# Fitting an antibody to a Halobacteriales polyketide cyclase/dehydrase

A surface with interleaved acidic and basic side chains poses an awkward chemical problem, because a charge that suits one neighbor may repel the next. This site on a polyketide cyclase/dehydrase from Halobacteriales combined such charges with aromatic rings and stretches of backbone, spread over helices, strands and loops. The binder was an antibody Fv. All structures and outcomes here were computed, and none was checked by experiment.

Target sequence: MTLNPSETRIGELSFERTPDGPRLVVSREVDAAPAVVWNLLTDTHCWPEWGPSIVGVACEERFVRAGTRGHVRTVGGLELPFHVTECTDRRWTWRVAGVPATGHRVEPLREGCRVAFEVPPLAAAYTLVCWRALATIDQLARNA

Starting design: VH: DVQLQESGPSLVKPSQTLSLTCSVTGDSISSKYWSWIRKFPGNRLEYMGYVYSSFSKYYNPSLKSRISITRDTSKNQYYLDLNSVTTEDTATYYCANDRYKYWGQGTLVTVSA VL: DIVLTQSPATLSVTPGNSVSLSCRASQSIEEGLHWYQQKSHESPRLLIKYASTRESGIPSRFRGRGRGTRFRLSINSVETEDFGMYFCQQQQRSPETFGGGTKLEIK

Residues are numbered sequentially along each chain, not by an antibody convention. Initially, the heavy chain lay against target H45, P48 and R73, the light chain ran along the target loop from E60 to R65, and both met target R62. Each trial was compared with the baseline, the best design up to that point.

## Trial 1: heavy-chain Y50T and S56H

Both mutations fell in CDR-H2, where Y50 had rested against target H45 and S56 had grazed target G56 and V57. Predicted binding was reduced.

T50 made no lasting contact, and H56 leaned on target G56. Heavy-chain Y58 picked up target H45 and a hydrogen bond to the target V57 backbone. Threonine was probably too short to replace the ring, although the histidine may have shared the blame.

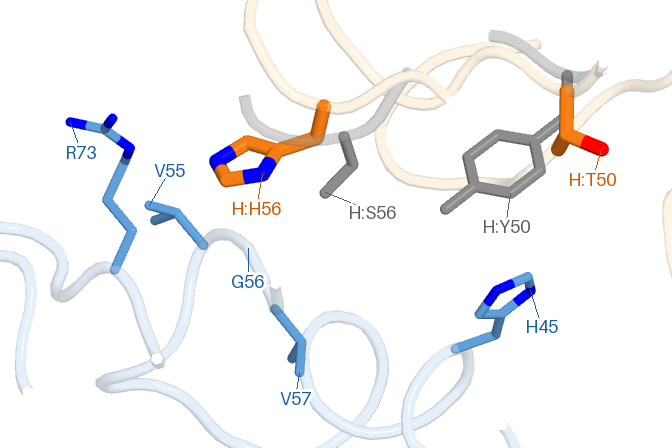
Heavy-chain Y50T and S56H near target H45, V55, G56, V57 and R73, with old side chains in gray, new ones in orange and target residues in blue. Each close-up shows one of several predicted models, with close polar atoms joined by dashes; some don't hold up in repeat predictions, and the text doesn't count them.

## Trial 2: heavy-chain S53N

S53, also in CDR-H2, had made no steady contact with the target. Its replacement was predicted to stabilize the complex.

N53 formed a hydrogen bond to the backbone of target V55. Asparagine reaches farther than serine, which plausibly let its amide find a partner on this strand. This design became the baseline.

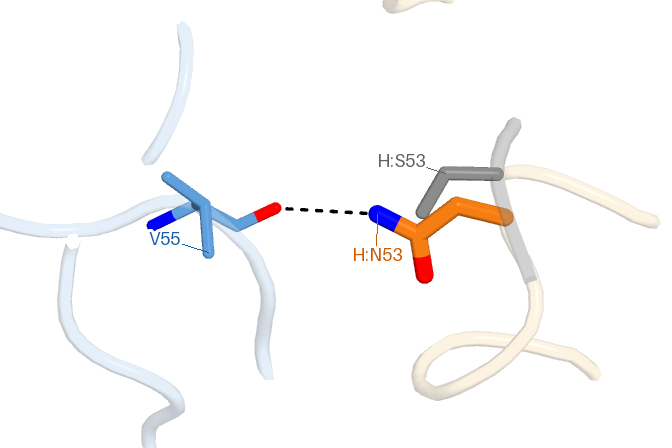
Heavy-chain S53N beside target V55.

## Trial 3: heavy-chain Y33L, S56D and D98S; light-chain Y50P

Heavy-chain Y33 had lain against target H45, and S56 had hydrogen-bonded to the target V57 backbone. D98, in CDR-H3, had bonded to target H45 and paired with target R62, while light-chain Y50 had covered target N39 and F63. Predicted binding was greatly reduced.

L33 and D56 preserved their predecessors' contacts. S98, however, kept only a backbone hydrogen bond with target R62, and P50 left target F63. Losing both a salt bridge and an aromatic contact was the likeliest cause, though their separate costs were unknown.

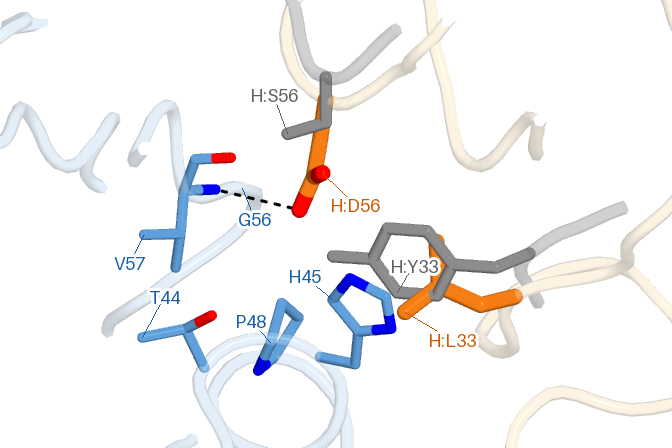
Heavy-chain S56D and Y33L with target T44, H45, P48, G56 and V57.

## Trial 4: heavy-chain D98E and light-chain E96K

Heavy-chain D98 had linked target H45 and R62, while light-chain E96, in CDR-L3, had only brushed that arginine. The pair was predicted to destabilize the complex.

E98 retained the salt bridge but lost the bond to target H45, and K96 brought a positive charge close to target R62. Light-chain Q92 also lost its backbone bond to that arginine. Repulsion, a poorer fit of the longer acid, or both could have been responsible.

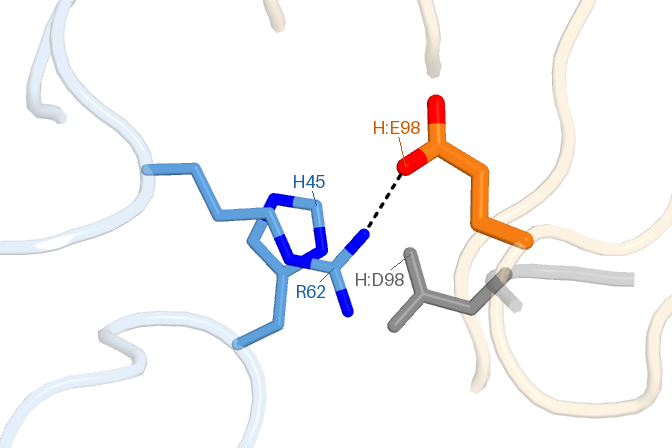
Heavy-chain D98E with target H45 and R62.

## Trial 5: light-chain G32Y

G32, in CDR-L1, had no side chain and no persistent contact with the target. With tyrosine there, predicted binding was essentially unchanged.

The new ring settled against target F63, but light-chain Y50 lost target N39 and light-chain Q92 lost its hydrogen bond to target E61. Gains and losses may have cancelled. The mutation was not kept.

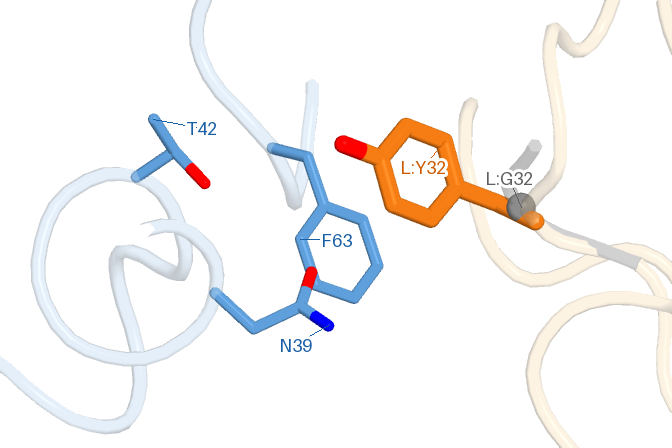
Light-chain G32Y with target N39, T42 and F63.

## Trial 6: heavy-chain S54F and F55Y; light-chain Y50F and S94P

Heavy-chain S54 had skimmed target R73, while F55 had nestled into a strand patch formed by target G56, V57, A58, H71, V72, R73 and E79. Light-chain Y50 had touched target N39 and F63, and S94 had shared a backbone hydrogen bond with target E60. These mutations were predicted to destabilize the complex severely.

On the heavy chain, F54 found no partner and Y55 retained only target R73. On the light chain, F50 lost target F63 and P94 lost the backbone bond. Proline has no amide hydrogen to donate, and the hydroxyl of Y55 may have fitted the patch poorly, but neither effect was isolated.

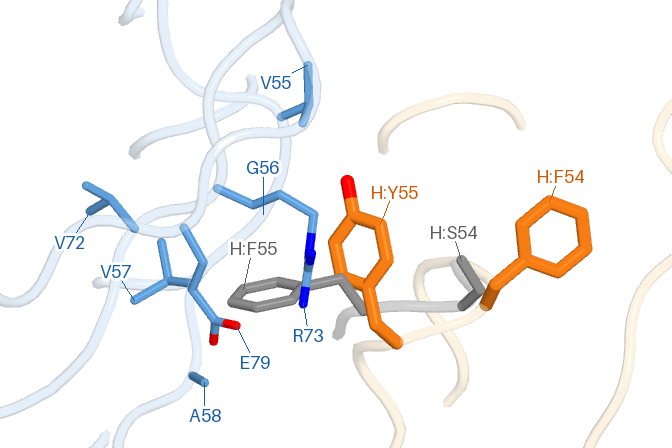
Heavy-chain F55Y and S54F with target V55, G56, V57, A58, V72, R73 and E79.

## Trial 7: heavy-chain N53Y and light-chain S28Q

Heavy-chain N53 had bonded to the target V55 backbone, and light-chain S28, in CDR-L1, had used its own backbone to bond to target R65. The result was reduced predicted binding.

Q28 kept its bond, which needed no particular side chain. Y53 lay against target V55 without hydrogen-bonding to it. Together with trial 2, this suggested that a well-placed polar group mattered more than bulk at that position.

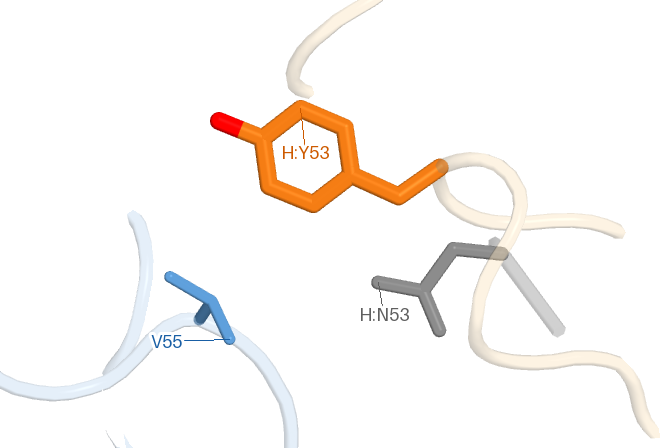
Heavy-chain N53Y beside target V55.

## Trial 8: heavy-chain F55I, S56L and D98N; light-chain Y50F

Heavy-chain F55 had filled the strand patch, S56 had bonded to the target V57 backbone, and D98 had engaged target H45 and R62. Light-chain Y50 had contacted target N39 and F63. In combination, the mutations reduced predicted binding.

Light-chain F50 kept both contacts. I55 and L56 made only glancing contact, and heavy-chain N53 lost its bond to target V55. N98 offered target R62 a hydrogen bond in place of a salt bridge. The aliphatic side chains probably loosened CDR-H2, and the missing charge may have added to the cost.

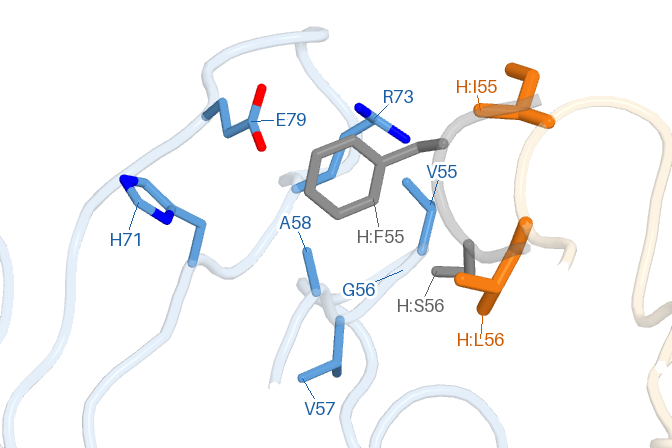
Heavy-chain F55I and S56L with target V55, G56, V57, A58, H71, R73 and E79.

## Trial 9: light-chain E30K

E30, in CDR-L1, had lain against target R65 and formed a salt bridge with it. Reversing its charge was predicted to destabilize the complex.

K30 held no steady contact, and light-chain Q92 lost its bond to target E61. This single mutation implied that a positive charge was a poor substitute for an acid opposite the arginine. The baseline remained the design from trial 2.

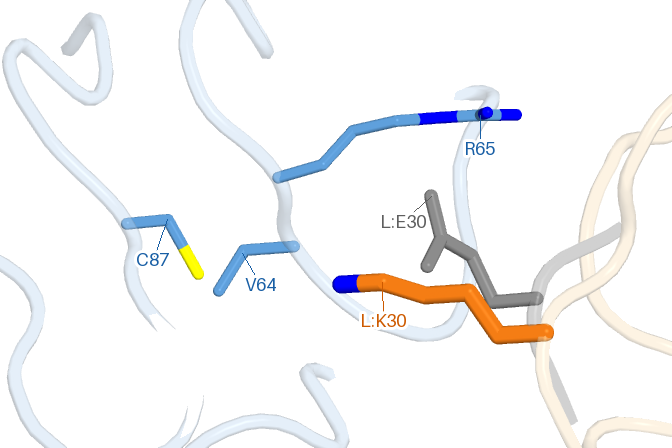
Light-chain E30K with target V64, R65 and C87.

## Trial 10: heavy-chain Y33H and N53S; light-chain Q92E and S94N

Heavy-chain Y33 had touched target H45, and N53 had bonded to target V55. In CDR-L3, Q92 had hydrogen-bonded to target E61 and the backbone of target R62 and F63, while S94 had bonded to the target E60 backbone. Predicted binding was sharply reduced.

H33 stayed against target H45, but S53 gave up its bond. E92 and N94 lost their hydrogen bonds to the loop, and light-chain salt bridges to target E60 and R65 disappeared. An acid near target E60 and E61 may have unseated CDR-L3, on top of the reversal of S53N.

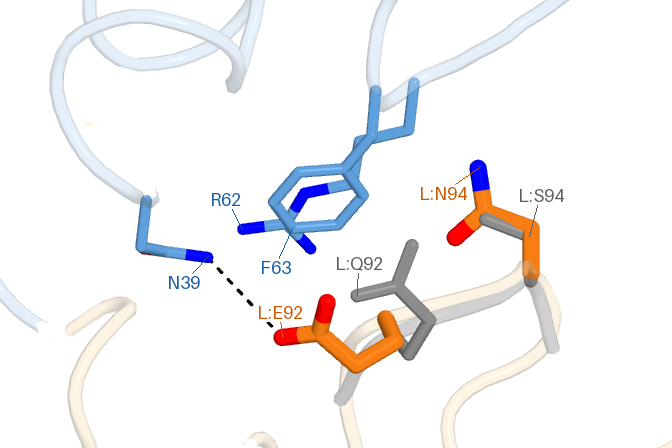
Light-chain Q92E and S94N with target N39, R62 and F63, the old binder laid onto the new pose.

## Trial 11: light-chain G32Y and Q91I

G32 had made no steady contact, and Q91, in CDR-L3, had only lightly touched target R62 and F63. Together the mutations improved predicted binding.

Y32 and I91 both pressed against target F63, and heavy-chain D98 gained a backbone bond with target R62. The losses seen in trial 5 recurred, and the light-chain E30 salt bridge went too. Since G32Y alone had been neutral, isoleucine apparently made the difference, by itself or by completing a hydrophobic cluster with Y32. Both mutations entered the baseline.

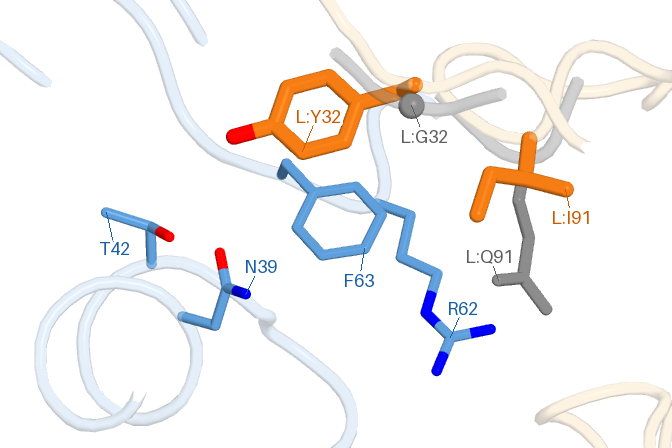
Light-chain Q91I and G32Y with target N39, T42, R62 and F63.

## Trial 12: light-chain R93K and S94N

R93 had formed salt bridges with target E60 and E61 while sitting near the like charge of target R65. S94 had bonded to the target E60 backbone. The double mutation was predicted to stabilize the complex.

K93 scarcely reached the glutamates but no longer crowded target R65. N94 kept a backbone bond with target E60 and added a bond to the target C59 backbone. That bond, or relief of repulsion, may have outweighed the lost salt bridges. Unlike in trial 10, N94 here had Q92 nearby, which may have held the loop in place. Both mutations were carried forward.

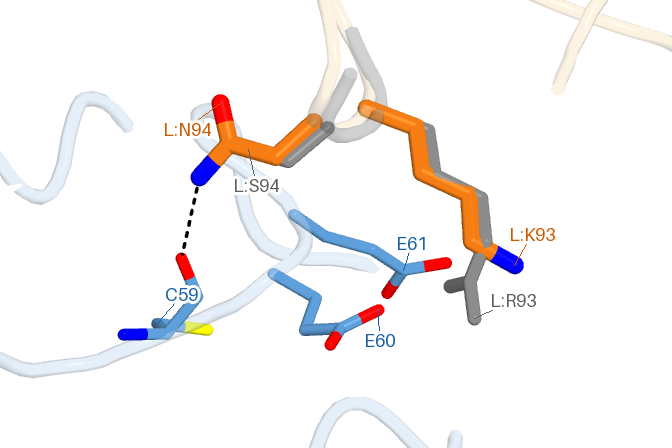
Light-chain R93K and S94N with target C59, E60 and E61.

## Trial 13: heavy-chain S31K

S31, in CDR-H1, had made marginal contact with target E49. Lysine left predicted binding about the same.

K31 was just as peripheral and formed no salt bridge, so the complementary charge seemed to offer little. The baseline stood.

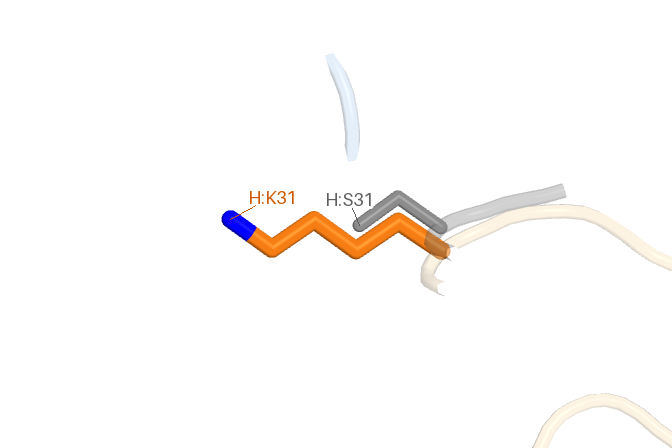
Heavy-chain S31K, with no target residue close enough to be drawn.

## Trial 14: heavy-chain S31K, S56D and Y58H; light-chain E30D

Heavy-chain S31 had grazed target E49, S56 had bonded to the target V57 backbone, and Y58 had lacked a steady partner. Light-chain E30 by now only brushed target R65. With these mutations, predicted binding was improved.

D30 restored the salt bridge to target R65, and D56 kept its backbone partner while fitting against target G56 and V57. K31 remained peripheral, and H58 just reached target E60. The aspartates were the likeliest contributors, although neither was tested alone and S56D had also appeared in the poor trial 3. All four mutations were kept.

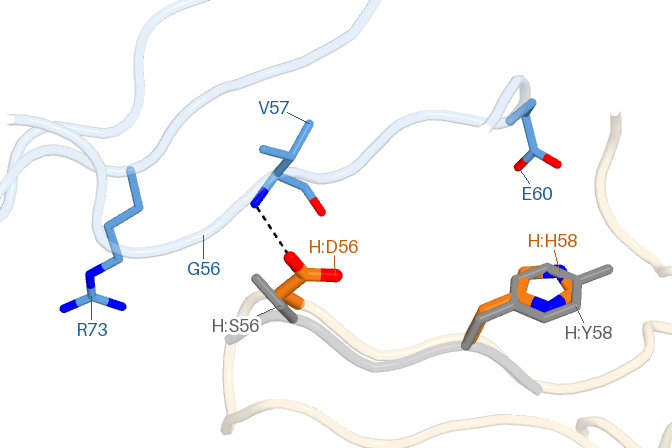
Heavy-chain S56D and Y58H with target G56, V57, E60 and R73.

## The final design

The best design came from trial 14. It carried heavy-chain S31K, S53N, S56D and Y58H, and light-chain E30D, G32Y, Q91I, R93K and S94N. Its interface was modelled with confidence, and its predicted binding was greatly improved over the start.

Final design: VH: DVQLQESGPSLVKPSQTLSLTCSVTGDSISKKYWSWIRKFPGNRLEYMGYVYNSFDKHYNPSLKSRISITRDTSKNQYYLDLNSVTTEDTATYYCANDRYKYWGQGTLVTVSA VL: DIVLTQSPATLSVTPGNSVSLSCRASQSIDEYLHWYQQKSHESPRLLIKYASTRESGIPSRFRGRGRGTRFRLSINSVETEDFGMYFCQQIQKNPETFGGGTKLEIK

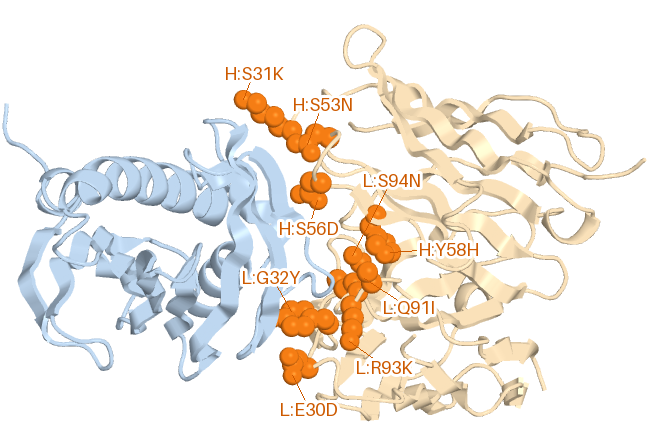
The whole final complex, with the target in pale blue, the binder in pale orange and side chains that differ from the start as orange spheres.

## What this target wanted from a binder

The predictions favored compact polar side chains facing the target's backbone: heavy-chain N53 at target V55, heavy-chain D56 at target V57, and light-chain Q92 and N94 along the target loop from C59 to F63. They favored phenylalanine at heavy-chain 55 for the strand patch, and light-chain Y32, Y50 and I91 around target F63. Heavy-chain Y33, Y50 and Y52 supplied rings against target H45 and P48.

The favored charges were aspartates at heavy-chain 98 and light-chain 30, facing target R62 and R65, and heavy-chain R99 opposite target D43. Salt bridges to target E60 and E61 appeared dispensable.

The predictions argued against lysine facing either of those target arginines. With less certainty, because the mutations came in groups, they also disfavored replacing heavy-chain Y50, F55 or D98, putting proline at light-chain 50 or 94, and placing an acid at light-chain 92.